Substitutions in a nanobody against an archaeal ArsR family regulator

The target was an ArsR family transcriptional regulator from Archaea, possibly a single domain: MKTLSDEEAEKFIMNILREKGKMKTGDVEKEMEKLGAKCPDESVRFLSMLRMKNKIKGKLSVEDKGWMWWI

The starting nanobody, numbered sequentially along the chain, was: QVQLQESGGGLVQAGGSLRLSCAASGRTSGLHIMGWFRQAPGKEREFVAAVNLSSGSTYYADSVKGRFTISRDNAKNTVFLQMNSLKPEDTAVYYCAGVVISKSSGGHQITMYWGKGTQVTVSS

This is the structural model for those sequences.
Amino acid sequence: MKTLSDEEAEKFIMNILREKGKMKTGDVEKEMEKLGAKCPDESVRFLSMLRMKNKIKGKLSVEDKGWMWWI
Amino acid sequence: QVQLQESGGGLVQAGGSLRLSCAASGRTSGLHIMGWFRQAPGKEREFVAAVNLSSGSTYYADSVKGRFTISRDNAKNTVFLQMNSLKPEDTAVYYCAGVVISKSSGGHQITMYWGKGTQVTVSS
């Protein structure tokens, strides 16, 4: 298990969303774990930075009971 | 509630410099990201710069790299945007933004707060 840098975490997240589409925060974490990687802090912080930079979209979903993220 | 107050905007000649400040106040617990956006007349609001308040990592739009520097004052929840080598194309209203992330029993709450904006005008 490799703890990523901030930049690496953003790149891994972008690749996961590009390949697998819309998913919950926890699903991003699971996909990262499958790749042997983890964010250097809570993944939601990196997802939020990507959203602020307009690289991804995010919305709180009542139906899914959490934040959903997608490109 | 988080309040964001910008200052430092104004009129400057091309090639000049300005330093913007944004002070965060109120319930700043959970404030993890601060940054700057800008909006020129007739254009969409665009990302300028941001800083991760935990790690200190900084991010810049390509159009400002090498000319603008974002920094912070941890003691006061204040961020700064040093704008050097200003161009007429940098003319815009500059908005401070902050992202608050908090955890509740049902998951994370993520809220983006905006300042009221400060005008920057760069004359040729």

All structures and binding outcomes here were computed, not measured.

1. V51->M/S55->R was predicted to strengthen binding greatly and became the best design so far. In CDR2, S55 had hydrogen-bonded to target D6, whereas arginine formed a salt bridge with it and lay against both D6 and P40. Position 51 only grazed target M49 before and after, so the visible gain was at 55, although the pair could not be separated.

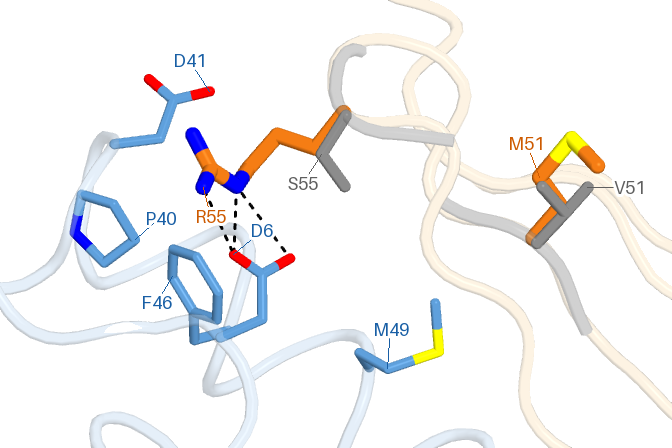
S55->R/V51->M near target D6, P40 and M49, with old side chains gray, new ones orange and target residues blue. Throughout, dashed lines are the polar contacts of just the one model drawn; the text counts only contacts that most of the models share.

2. The calculation favored H32->K/N52->D/H108->Y, and all three substitutions were carried forward. In CDR2, N52 had made little contact, but aspartate formed a salt bridge with target R45. In CDR1, lysine gave up the histidine's hydrogen bond to R45 and put a like charge beside it. In CDR3, Y108 lost a hydrogen bond to target E42 but retained the contact with V44 and the backbone hydrogen bond to W67. The salt bridge was a plausible benefit, but was not isolated.

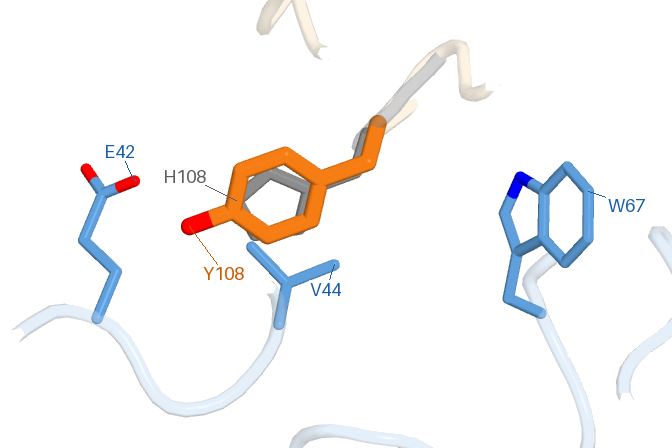
H108->Y beside target E42, V44 and W67.

3. I33->V was predicted to weaken binding sharply. This CDR1 isoleucine had rested on target S48, M49 and M52, and the valine mutant could not be placed reliably on the target. Valine is only one carbon smaller, which suggested that this largely hydrophobic helical surface needed a close fit.

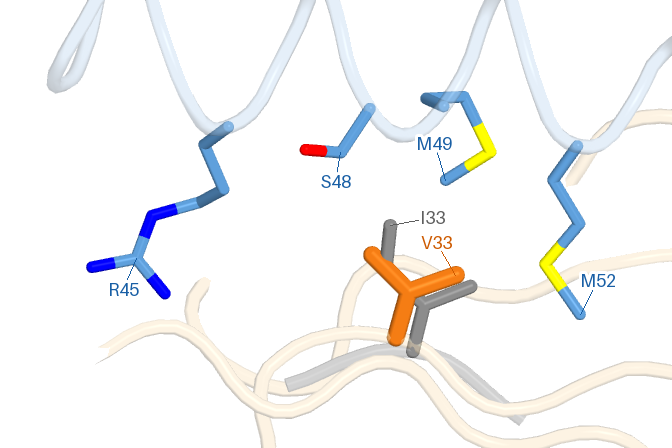
I33->V beside target S48, M49 and M52.

4. I110->S was disfavored by the calculation. The CDR3 isoleucine had nestled against target V44, W67 and W69. Serine kept only W67 of these and hydrogen-bonded to S48 and R51, while the neighboring Q109 gained a hydrogen bond to W67 and Y108 lost its own. The new polar contacts apparently did not make up for the hydrophobic packing.

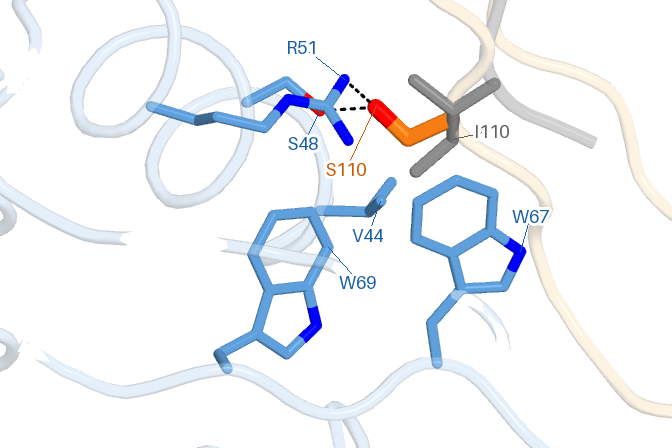
I110->S among target V44, S48, R51, W67 and W69.

5. With I110->T, predicted binding weakened greatly. Threonine touched both target tryptophans and hydrogen-bonded to S48, but it lost V44, and the backbone bond from binder Y108 to W67 disappeared again. The contacts did not explain why it fared worse than serine.

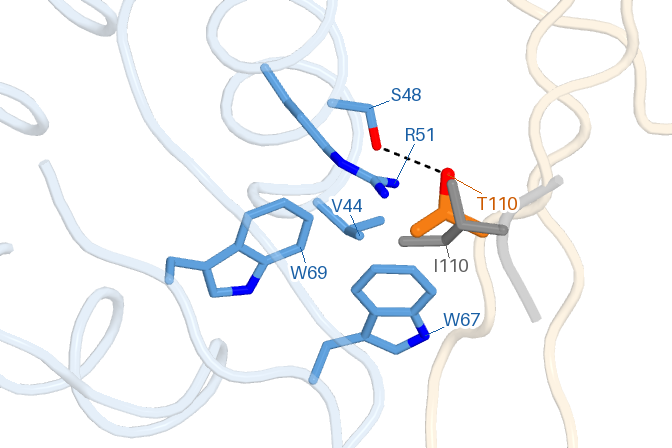
I110->T among target V44, S48, W67 and W69.

6. A50->L/S54->G/R55->P, all in CDR2, was strongly disfavored. Leucine added target K53 to the alanine's contacts with M49 and M52, but glycine lost the hydrogen bond to R45, and proline lost D6 and P40. Binder Y59 also came away from target E10. Lost polar contacts or an altered loop shape could have been responsible.

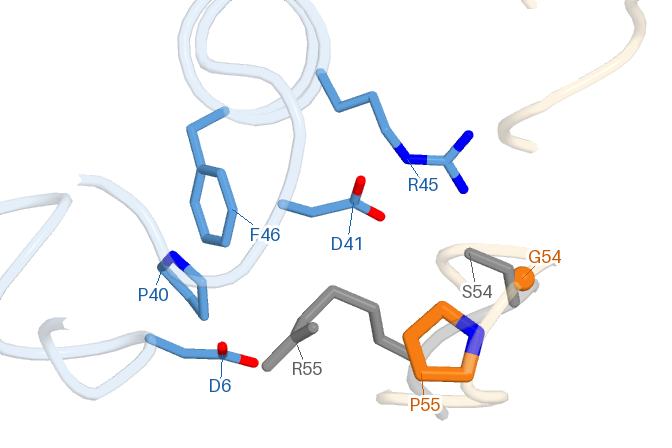
R55->P/S54->G near target D6, P40 and R45.

7. For D52->E/R55->K/I110->K, the calculation predicted much weaker binding and found no dependable binding mode. The first two substitutions preserved charge but changed the geometry of side chains that had formed salt bridges with target R45 and D6. The third put a charge where isoleucine had met hydrophobic residues. Any of them might have contributed.

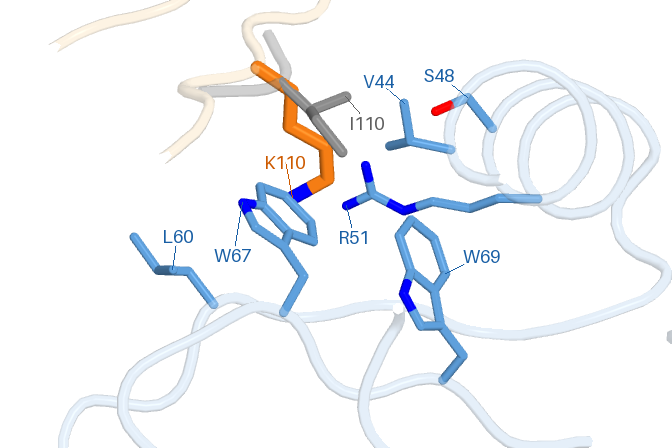
I110->K, laid onto the earlier design's pose, with target V44, R51, W67 and W69.

8. The double reversion R55->S/Y108->H was predicted to weaken binding substantially. Serine traded the salt bridge and packing around target D6 for a hydrogen bond, while histidine recovered its bond to E42. Elsewhere in the binder, K32 left target R45, S54 lost its hydrogen bond to it, and D52 approached the like charge of D6. With so much shifting, neither reversion could be singled out.

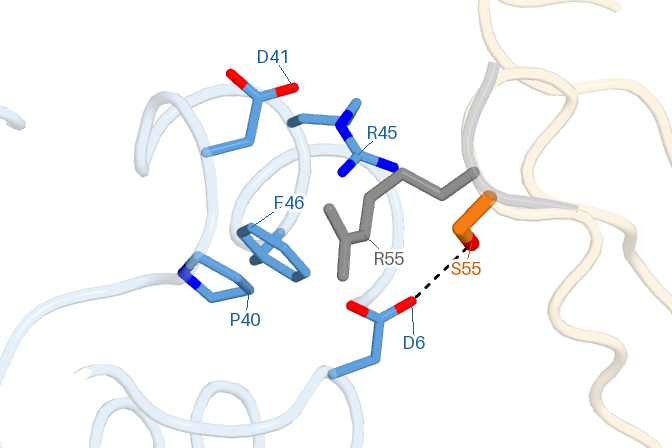
R55->S near target D6, P40 and R45.

9. K32->W/Y108->S was also strongly disfavored. Tryptophan stayed against target R45 and removed the like-charge pairing. Serine kept the backbone bond to W67 but no longer reached V44, and binder R55 stopped packing against target D6 while gaining a salt bridge to D41. Uncovering V44 was one possible cost, and the bulk at 32 another.

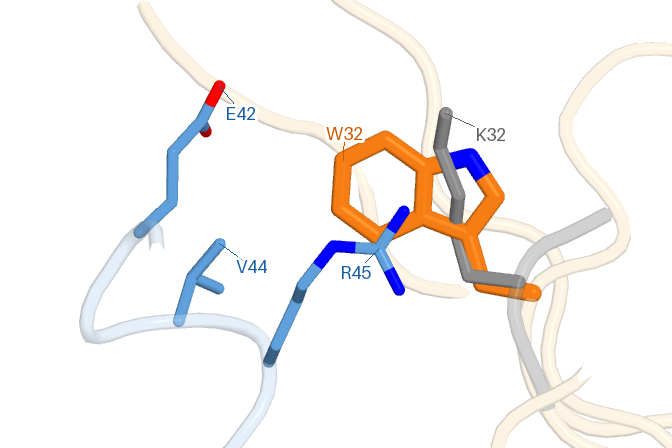
K32->W near target E42, V44 and R45.

10. K32->R/Y59->R left predicted binding essentially unchanged and was not kept. R32 met target R45 much as lysine had. In CDR2, R59 preserved the tyrosine's contacts with target E10, M49 and K53, adding a salt bridge to E10 but also a positive charge near K53. Attraction and repulsion may have cancelled.

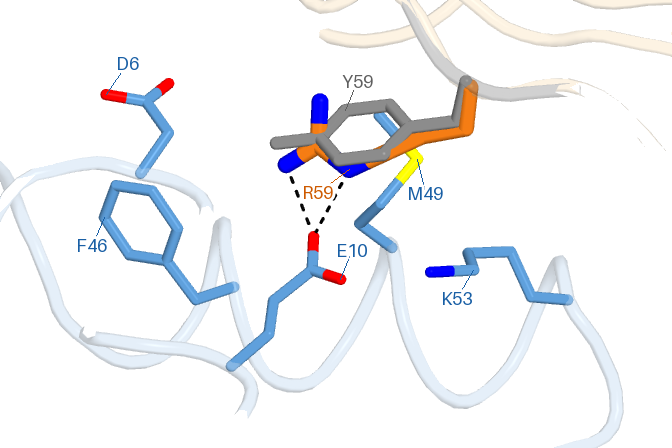
Y59->R beside target E10, M49 and K53.

11. M112->F markedly weakened predicted binding. The CDR3 methionine had lain against target M52, whereas the ring met S48, R51 and W67 instead. Binder V99 picked up M52, but A50 lost it, and Y108 lost its backbone bond to W67. The rigid ring probably fitted less well than a flexible chain and disturbed the loop.

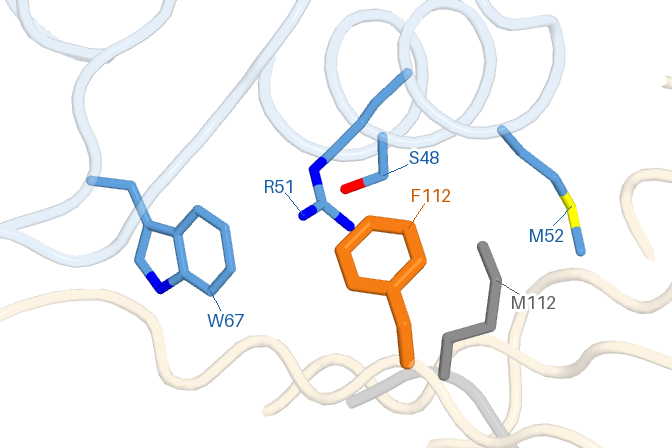
M112->F among target S48, R51, M52 and W67.

12. The calculation strongly disfavored R55->L/I110->W, and the placement of this mutant was uncertain. Leucine could not reproduce the salt bridge to target D6, and tryptophan may have been too large for the space beside V44, W67 and W69. Their separate effects remained unknown.

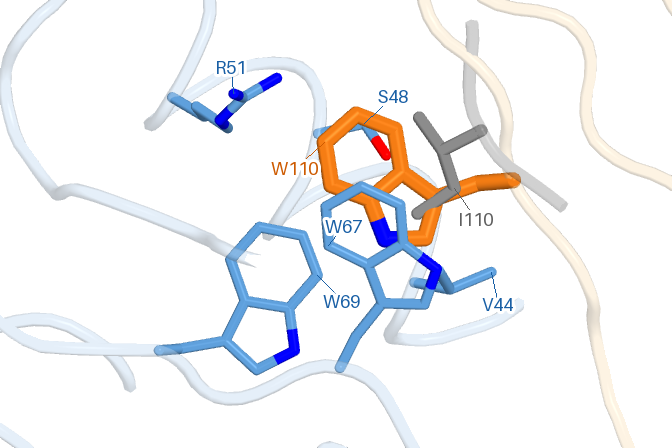
I110->W with target V44, W67 and W69.

13. S54->V was predicted to strengthen binding and became the best design so far. The CDR2 serine's hydrogen bond to target R45 gave way to packing. Binder I33 and D52 also settled against R45, and the charge of K32 was no longer close to it, although D52 moved nearer target D6. Arginine has a long aliphatic stem, and enclosing it while preserving the salt bridge seemed worth more than the hydrogen bond.

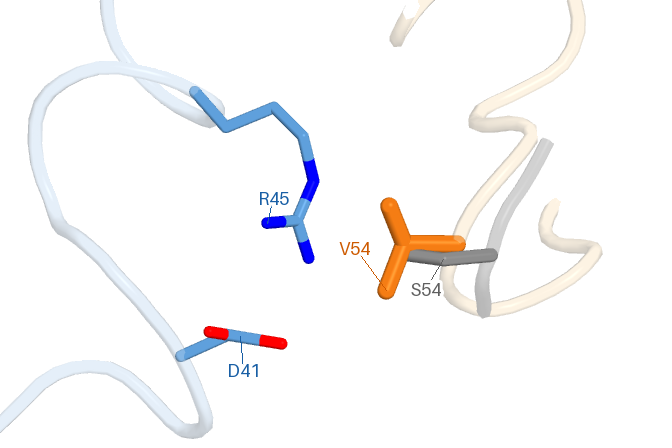
S54->V beside target D41 and R45.

14. A large loss in predicted binding followed D52->A/I110->R. Alanine removed the salt bridge to target R45, and binder V54 lost its contact there too. R110 still touched target V44 and W67 and hydrogen-bonded to S48, but it lost W69 and brought its charge near R51. Binder Y108 also lost its bond to W67 and one to E42 present in the best design so far. Either site could have accounted for the decline.

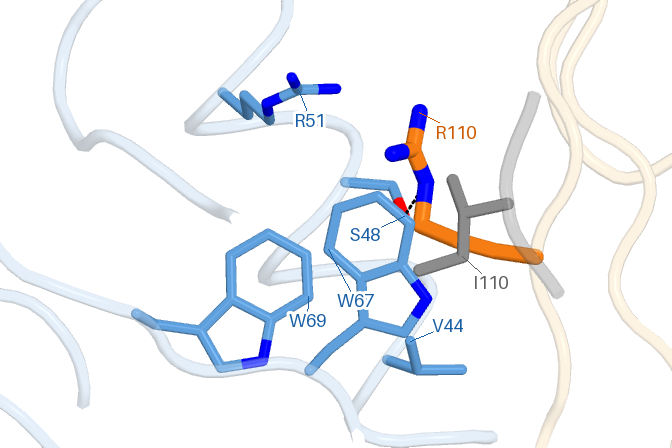
I110->R among target V44, S48, R51, W67 and W69.

15. R55->S alone made no appreciable difference to predicted binding, and arginine was retained. Serine hydrogen-bonded to target D6, giving up the salt bridge and P40 but relieving a like-charge approach to R45, while binder Y59 gained a hydrogen bond to target E10. Arginine was therefore dispensable in this background. That cautioned against crediting it alone for the first mutant, and hinted that Y108->H mattered in the eighth, although that mutant lacked V54.

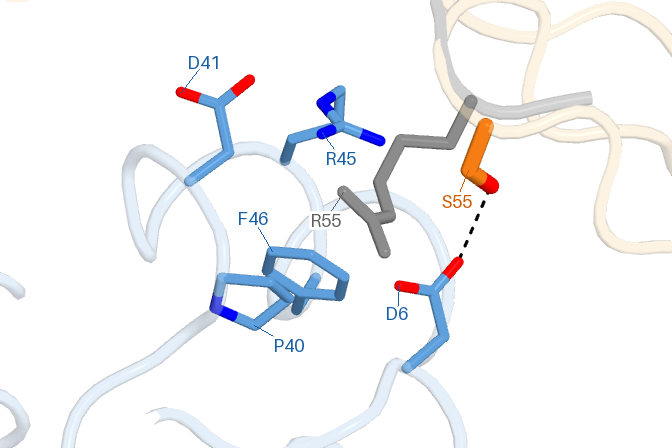
R55->S with target D6, P40 and R45.

16. R55->K/Y108->F was predicted to weaken binding considerably. Lysine formed salt bridges with both target D6 and D41 but left P40. Phenylalanine kept V44 and the backbone bond to W67 but, lacking a hydroxyl, could not hydrogen-bond to E42. Binder S57 also lost its bond to target D6, which Y59 took up. The missing hydroxyl and the CDR2 rearrangement were both possible causes.

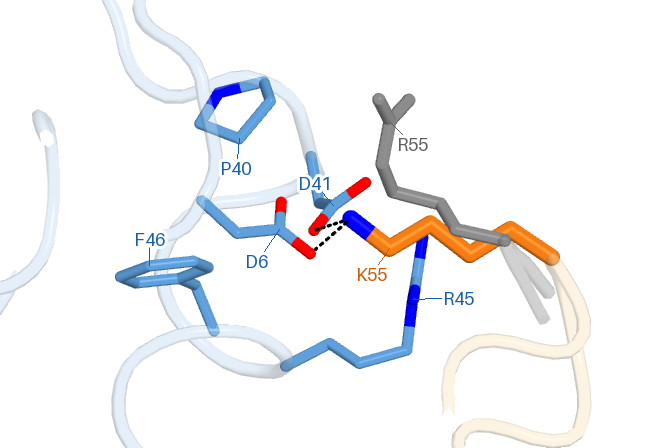
R55->K near target D6, P40, D41 and R45.

17. G35->Y/S57->T/I101->L was heavily disfavored and yielded no reliable model of the complex. G35 in CDR1 had only brushed target M52, S57 in CDR2 had hydrogen-bonded to D6, and I101 in CDR3 had rested on R45. A tyrosine in place of glycine could have crowded the interface, but the subtler substitutions could not be excluded.

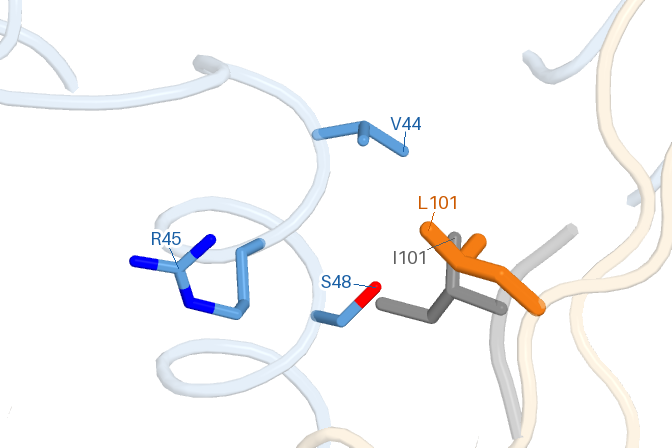
I101->L, laid onto the earlier design's pose, with target V44, R45 and S48.

The best design overall was mutant 13, carrying H32->K/V51->M/N52->D/S54->V/S55->R/H108->Y. It had a confidently modelled interface and was predicted to bind far more strongly than the starting nanobody.

Its sequence was: QVQLQESGGGLVQAGGSLRLSCAASGRTSGLKIMGWFRQAPGKEREFVAAMDLVRGSTYYADSVKGRFTISRDNAKNTVFLQMNSLKPEDTAVYYCAGVVISKSSGGYQITMYWGKGTQVTVSS

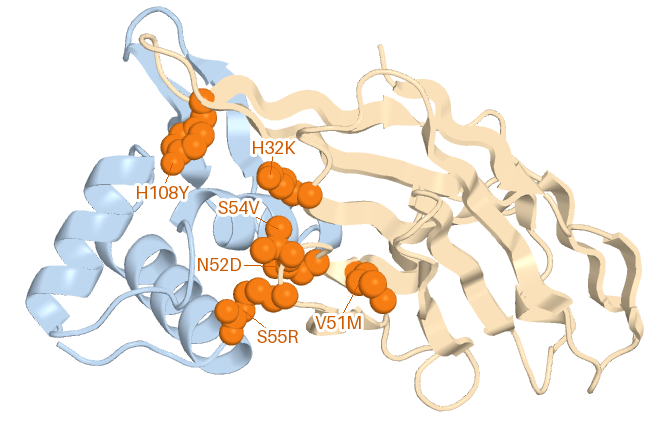
The final complex, with the target pale blue, the binder pale orange and side chains that differ from the start as orange spheres.

The predictions favored closely fitted hydrophobic side chains on two parts of this target. Binder I33 and M112, supported by A50 and framework F37, covered the helical surface around target M52, while I110 met target V44, W67 and W69. Single substitutions that shortened 33, made 112 aromatic or made 110 small and polar were all disfavored. Y108 lay alongside, and its backbone bond to target W67 was missing from several weaker mutants.

Around target R45, the calculation favored nonpolar packing from binder V54, I33 and I101, with D52 supplying the opposite charge, although only the valine's benefit was isolated. Target D6 accepted either arginine or serine at binder position 55 in the final background, with S57 adding a hydrogen bond, and Y59 spanned target E10, M49 and K53. Extra salt bridges did not reliably help, and the predictions argued against trading well-fitted hydrophobic contacts for new polar ones.